# Side-chain substitutions in a minibinder against CheD

Let us begin with a phenylalanine, set on a loop beside a methionine and a little ahead of a pair of prolines. It belongs to our target, the probable chemoreceptor glutamine deamidase CheD from Desulfuromonadales. Every structure and change in binding described here is a computational prediction rather than an observation.

Here is the target: MNQRLRIGIAEMHCARAPGLLVTHGLGSCLGITLYDATAKIGAMAHTLLPEPRPGEEPTRPAKFVVTAVEQMLVELAGMGVVRERLVAKLVGGANMFVALQPPSRELIGERNARAARETLAALNIPLVGEDTGGEHGRSAEFDLSTGDVRIRTLRARDCRAVL

And here is our starting minibinder, 77 residues long: MNKKEKKEYKKMILKDLKKVYKALRKAMKKEGYSKRKLRKLKSLYKDLKKMIEDSDDYDEVEVFEDHFVNVVIVLFQ

Here is the predicted structure of the unmutated complex.
Amino acid sequence: MNQRLRIGIAEMHCARAPGLLVTHGLGSCLGITLYDATAKIGAMAHTLLPEPRPGEEPTRPAKFVVTAVEQMLVELAGMGVVRERLVAKLVGGANMFVALQPPSRELIGERNARAARETLAALNIPLVGEDTGGEHGRSAEFDLSTGDVRIRTLRARDCRAVL
Amino acid sequence: MNKKEKKEYKKMILKDLKKVYKALRKAMKKEGYSKRKLRKLKSLYKDLKKMIEDSDDYDEVEVFEDHFVNVVIVLFQ
């Protein structure tokens, strides 16, 4: 059965092929996929911020890059994923409204992308595709059968990329 | 940012969100969008406004606003 599941802000889902995991509204938010191409099992998260504040216990692991990756790994392991086969892709992390930002402040989109790269590197999960940064919004569609992440850029025209 | 600056920044963001919402609603009515789409826009605006009002994290507030703009673009393409 070929299902299309929409993943909202601060949400994540792990699933087995066939199917599509879809998310919209990736401005400074970061979409993260993990995929085992042999098992045809993957996960997608729509994250907002790099990490919880000190002392914060997140009720929604997917709100934060760090806790989203950790929780996806736990759930994927329970589904029979082989950890050494996992690869990651990143989408989003744009720098929206750059002209309105204080010049001394690091942009949230950059912080999210950096946190993801650092987290994945520390866990030895290869980052095999990335469409991050810029000043434009994105939508992402993750095909669990192929591992492809199709990207729609929300600039003036429909520009598609496949990671 | 100190407490006063955080409060004023949130006010600015809520003011901007309201301006964007009103402009979009007006444009959509002029273009003849369905009542269902207008209600969906209003629901999204109200949800994000409440999330911003309830948040004490200014990074989160900024993310909520840019998320609204990008979701709206998808809804009306």
């Amino acid at each position: 059965m070929n299902q299309r599941l929409r993943i909202g802000i601060a949400e994540m889902h792990c699933a087995r092929a066939p199917g599509l995991l879809v998310t919209h509204g990736l401005g400074s938010c970061l979409g993260i996929t993990l995929y085992d191409a042999t098992a045809k099992i993957g996960a997608m998260a729509h994250t907002l911020l790099p990490e919880p504040r000190p002392g914060e216990e997140p009720t929604r692991p997917a709100k934060f890059v760090v806790t989203a990756v950790e929780q996806m790994l736990v759930e994927l392991a329970g589904m029979g994923v082989v950890r050494e086969r996992l690869v990651a892709k990143l989408v989003g992390g744009a720098n929206m409204f750059v002209a309105l930002q204080p010049p001394s402040r690091e942009l949230i989109g950059e912080r999210n992308a950096r946190a993801a790269r650092e987290t994945l590197a520390a866990l030895n999960i290869p980052l095999v595709g990335e469409d991050t940064g810029g000043e434009h919004g994105r939508s992402a569609e993750f095909d669990l059968s192929t591992g492809d992440v199709r990207i729609r850029t929300l600039r003036a025209r429909d520009c598609r990329a496949v990671l | 940012m100190n407490k006063k600056e955080k409060k004023e920044y949130k006010k600015m963001i809520l003011k901007d969100l309201k301006k964007v919402y009103k402009a979009l609603r007006k444009a959509m009515k002029k273009e003849g969008y369905s009542k269902r789409k207008l209600r969906k826009l209003k629901s999204l605006y109200k949800d994000l406004k409440k999330m911003i009002e309830d948040s004490d994290d200014y990074d989160e507030v900024e993310v909520f606003e840019d998320h609204f703009v990008n979701v709206v673009i998808v809804l009306f393409q």

Each step makes a substitution in the best binder so far, the working design, and is compared with it.

1. We start with Asp59Ile, in the binder's third helix, and it ranks lower. Neither this variant nor the starting design can be placed reliably on CheD, so contacts cannot tell us why. Asp59 stays.

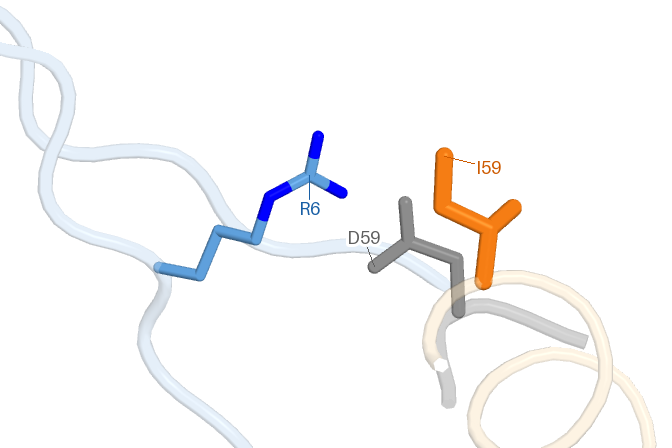
Asp59Ile near target Arg6, with the old binder laid onto the new pose, the old side chain in gray, the new one in orange and the target in blue. Throughout, dashed lines are the polar contacts of just the one model drawn; the description keeps to bonds found in a majority of the models.

2. Asp57Lys, in the loop before that helix, is disfavored by the calculation. The charge is reversed, but again we have no dependable complex to interpret. We keep the starting design.

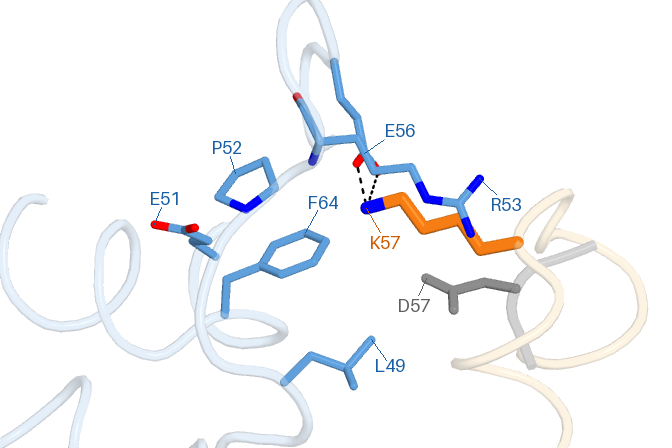
Asp57Lys, with target Leu49, Glu51, Arg53 and Glu56 among the residues shown.

3. With Glu62Phe, in the third helix, predicted binding is greatly improved. The binder now has a well-defined position, with the new ring against target Phe97, our loop phenylalanine, and against Leu100, Gln101, Pro102 and Ile108. This largely nonpolar patch plausibly welcomes an aromatic ring, whereas burying a carboxylate there would be costly. The variant becomes the working design.

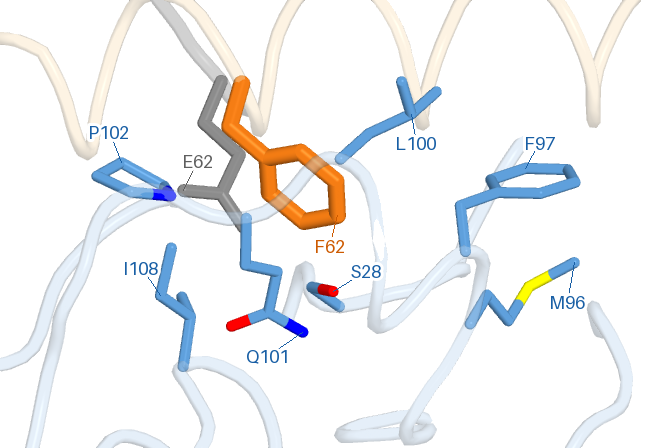
Glu62Phe among target Phe97, Leu100, Gln101, Pro102 and Ile108.

4. We return to Asp57Lys on this new background, and it ranks far lower. Binder Asp57 lies against target Arg53 and forms a salt bridge with it; with lysine, the binder's placement becomes uncertain. The likely reason is that attraction between opposite charges gives way to repulsion. Asp57 remains.

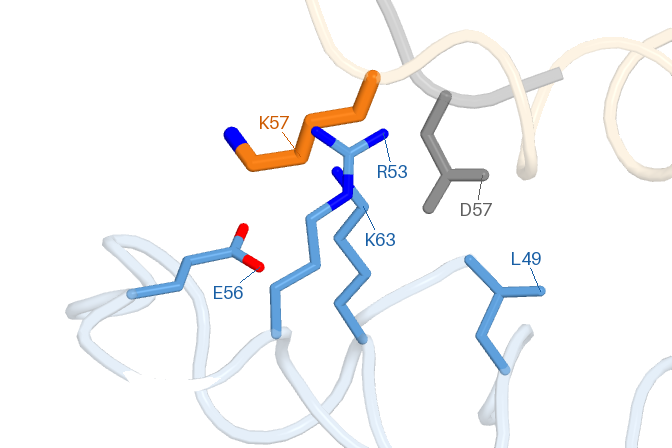
Asp57Lys beside target Leu49, Arg53, Glu56 and Lys63.

5. In the first helix we try Tyr9Glu, and the modelled interface deteriorates sharply. The tyrosine rests on target Leu100, Gln101 and Pro102 and hydrogen-bonds to the Leu100 backbone. Glutamate yields no trustworthy complex, presumably because it cannot supply that combination of ring and hydrogen-bond donor. We keep the tyrosine.

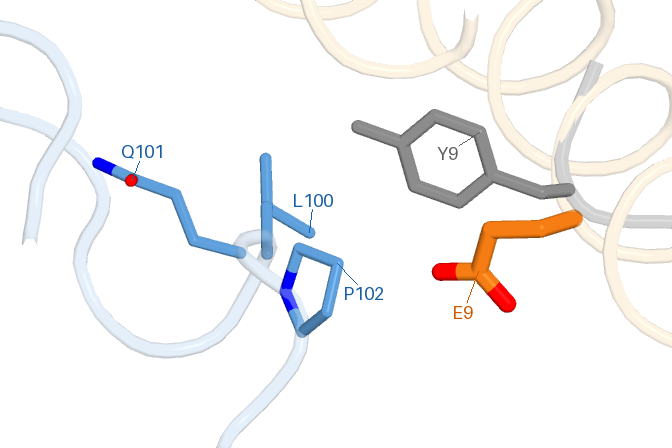
Tyr9Glu by target Leu100, Gln101 and Pro102.

6. His67Met, in the third helix, is computed to be unfavorable. Histidine contacts target Ile9 and Gly25 and hydrogen-bonds to the Gly25 backbone; methionine meets target Ile9 and Cys29 without that bond. Elsewhere, binder Glu65 gains contact with target Leu100, but binder Phe64 loses target Ile9 and Leu48. The new packing apparently fails to repay the losses, and His67 stays.

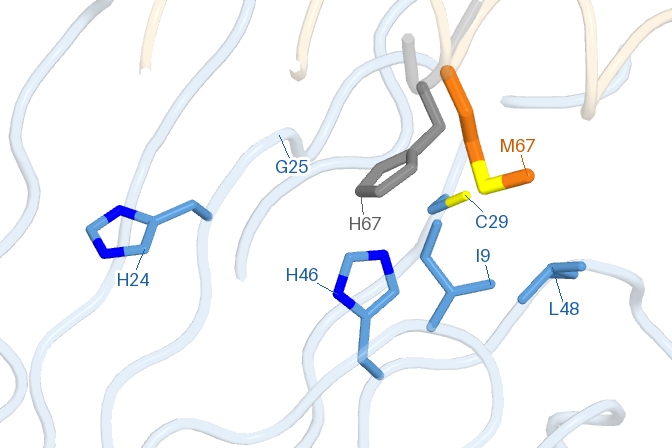
His67Met with target Ile9, His24, Gly25, Cys29, His46 and Leu48.

7. Ile13Met, in the first helix, ranks lower. Either side chain only grazes target Leu100, so the direct contacts explain little. Binder Tyr9 does lose its contact with target Gln101, but that need not be the cause. The working design keeps isoleucine.

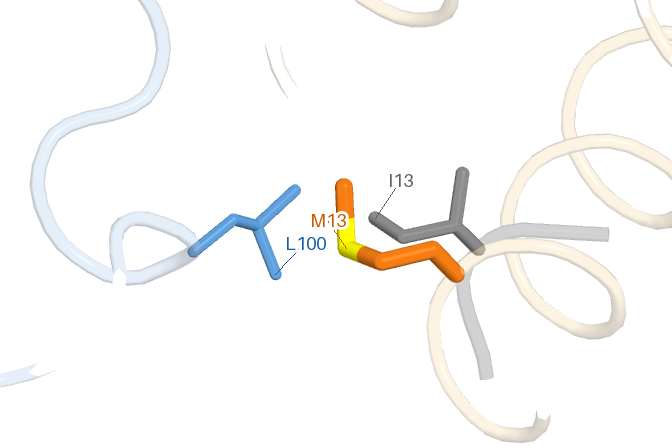
Ile13Met near target Leu100.

8. With His67Ser, predicted binding is reduced. Serine only brushes target Ile9 and Cys29, the hydrogen bond to target Gly25 is gone, and binder Phe64 again parts from target Ile9. Together with the methionine result, this suggests that the position needs both bulk and a polar group able to reach the target backbone. We retain histidine, which offers both.

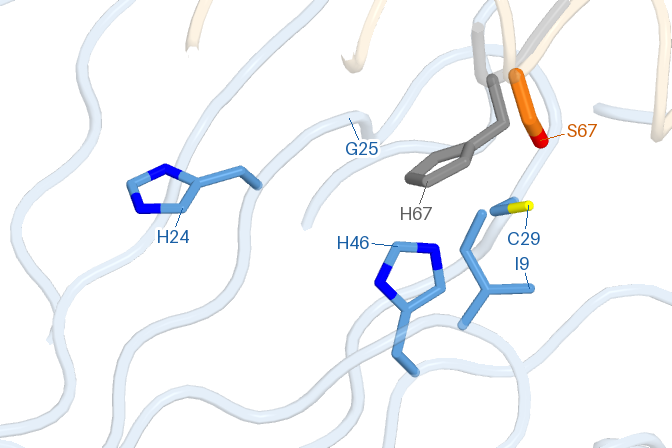
His67Ser with target Ile9, His24, Gly25, Cys29 and His46.

9. Tyr9Val is strongly disfavored by the calculation. Where tyrosine lies along the target loop from Leu100 to Pro102, valine leaves us without a reliable bound arrangement. Being nonpolar is apparently not enough here, since valine has neither the reach nor the hydroxyl. Tyr9 stays.

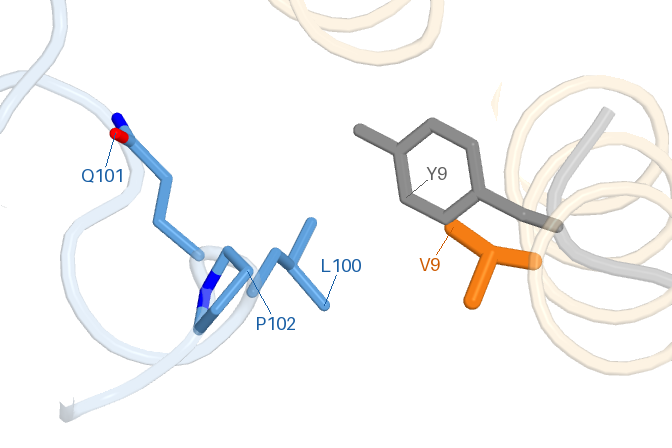
Tyr9Val beside target Leu100, Gln101 and Pro102.

10. Asp16Leu, further along the first helix, leaves predicted binding essentially unchanged. Leucine settles against target Leu100, which aspartate scarcely reaches, while binder Tyr9 loses contact with target Gln101. These changes may offset one another, or both may matter little. An added hydrophobic contact is no guarantee of progress, and we do not carry this one forward.

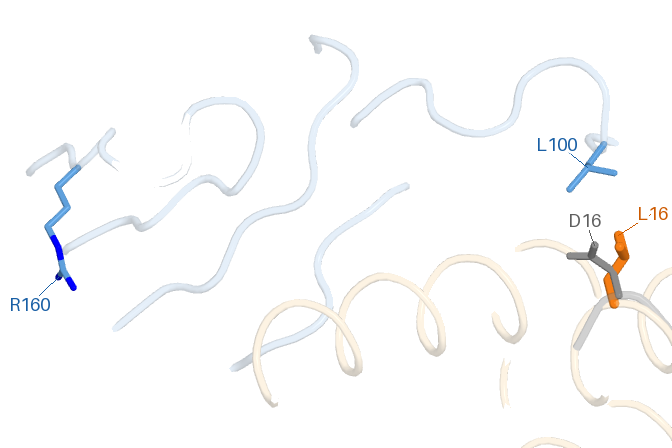
Asp16Leu with target Leu100 and Arg160.

11. Now take Glu60Gln, in the third helix: it ranks far lower. Glutamate lies against target Lys63 in a salt bridge, and the glutamine variant cannot be positioned with confidence. Because the two side chains are so close in size and shape, we can reasonably infer that the negative charge is what counts. Glu60 is retained.

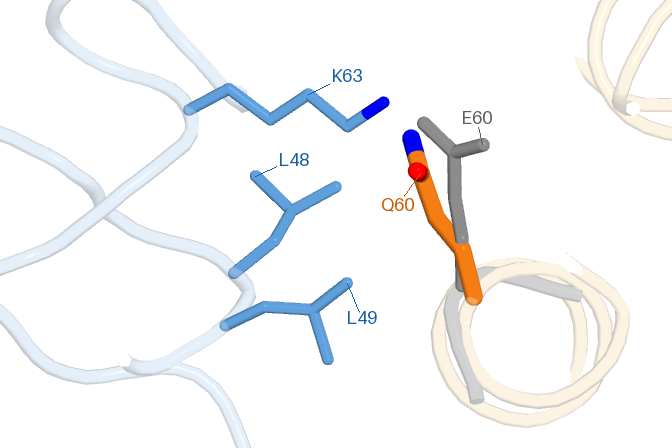
Glu60Gln near target Leu48, Leu49 and Lys63, with the variant laid onto the earlier design's pose.

12. With Val63Ala, a turn along the same helix, the modelled interface deteriorates. Valine touches both Leu48 and Ile108 of the target, while alanine reaches only Leu48. Trimming the side chain probably leaves a gap between these hydrophobic residues, so we stay with valine.

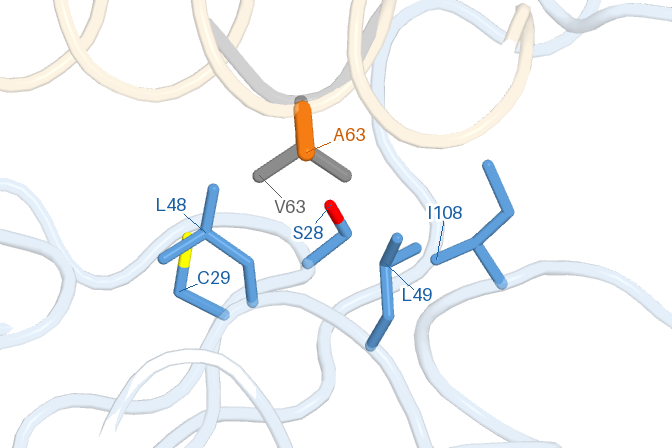
Val63Ala among target Ser28, Cys29, Leu48, Leu49 and Ile108.

13. Val71Leu, also in the third helix, ranks higher. Valine makes only glancing contact with target His24 and Gly25, whereas leucine sits against His24, so its longer reach seems to close a gap. Binder Tyr9 loses contact with target Gln101 here too, which suggests that this contact is dispensable. Leu71 joins Phe62 in the working design.

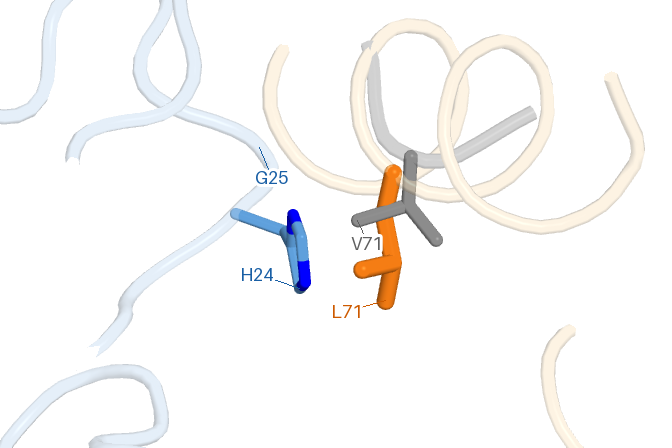
Val71Leu next to target His24 and Gly25.

14. Glu65Phe, in the same helix, is computed to be favorable. Glutamate just skims target Leu100; phenylalanine packs against both Leu100 and Phe97. It lies about a helical turn from binder Phe62 and probably extends the nonpolar cover over the same target loop. We carry it forward.

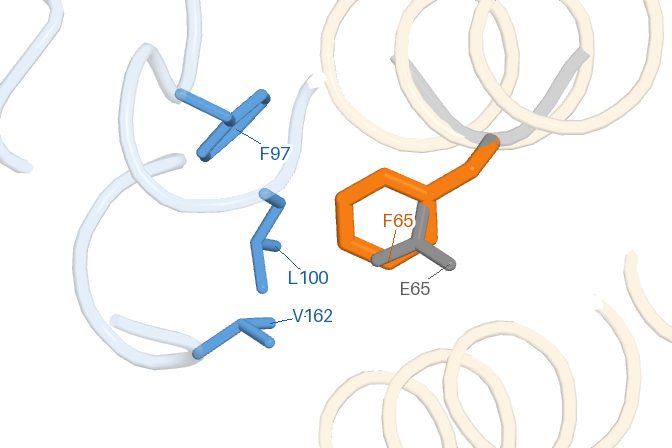
Glu65Phe with target Phe97, Leu100 and Val162.

15. With Phe76Arg, at the end of the third helix, the modelled interface improves. Phenylalanine has no consistent partner on the target, but arginine reaches target Asp158 and forms a salt bridge. The gain plausibly comes from exchanging an idle ring for a complementary charge. Arg76 enters the working design.

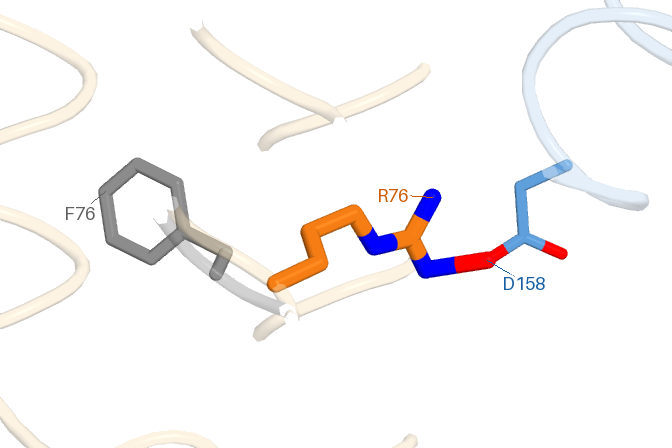
Phe76Arg near target Asp158.

16. Tyr9Trp is disfavored by the calculation. Tyrosine hydrogen-bonds to the backbone of target Leu100 and rests on Pro102, while tryptophan holds no lasting contact. Binder Asp66 gains contact with target Met96, but binder Met1 leaves target Pro103, and target Arg53 loses a backbone hydrogen bond with binder Asp56 and its packing with binder Asp57. The larger ring may fit poorly and shift this end of the binder. We keep Tyr9.

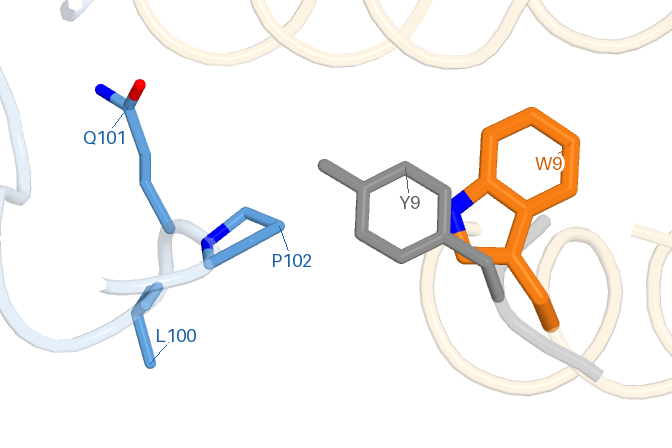
Tyr9Trp alongside target Leu100, Gln101 and Pro102.

The best design overall is therefore Glu62Phe + Val71Leu + Glu65Phe + Phe76Arg, which ranks far higher than the start and has a confidently predicted interface.

Here is its sequence: MNKKEKKEYKKMILKDLKKVYKALRKAMKKEGYSKRKLRKLKSLYKDLKKMIEDSDDYDEVFVFFDHFVNLVIVLRQ

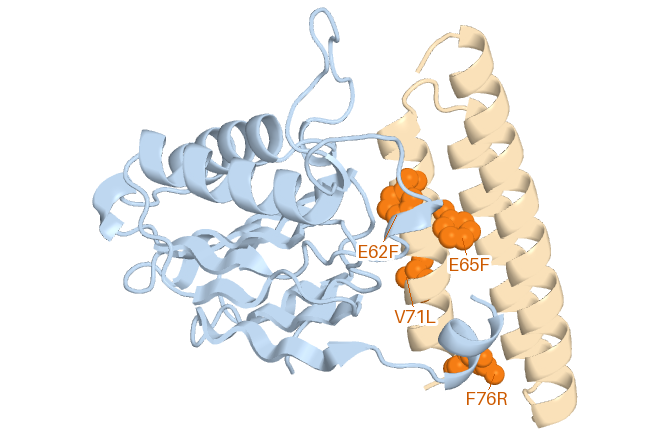
The whole final complex, with the target pale blue, the binder pale orange and the side chains that differ from the start as orange spheres.

So what does CheD want from a binder? The predictions favor a helix that presents nonpolar side chains to the middle of the site. Phenylalanines at binder positions 62 and 65 cover target Phe97 and Leu100, with position 62 giving the largest computed gain. Aliphatic side chains need enough reach: valine at binder position 63 to span target Leu48 and Ile108, and leucine at 71 to meet target His24.

The predictions also favor rings that both pack and hydrogen-bond to the target backbone, namely binder Tyr9 at target Leu100 and binder His67 at target Gly25. Toward the ends of the helix they favor complementary charges, pairing binder Asp57, Asp59 and Glu60 with target Arg53, Arg111 and Lys63, respectively, and binder Arg76 with target Asp158.

By the same calculations, we should avoid removing or reversing those negative charges, leaving glutamate at binder position 62 or 65, shrinking Val63, or trading Tyr9 or His67 for side chains that lose the backbone hydrogen bond. At the fringe of the interface, methionine at binder position 13 is predicted to cost something, and leucine at 16 to add nothing.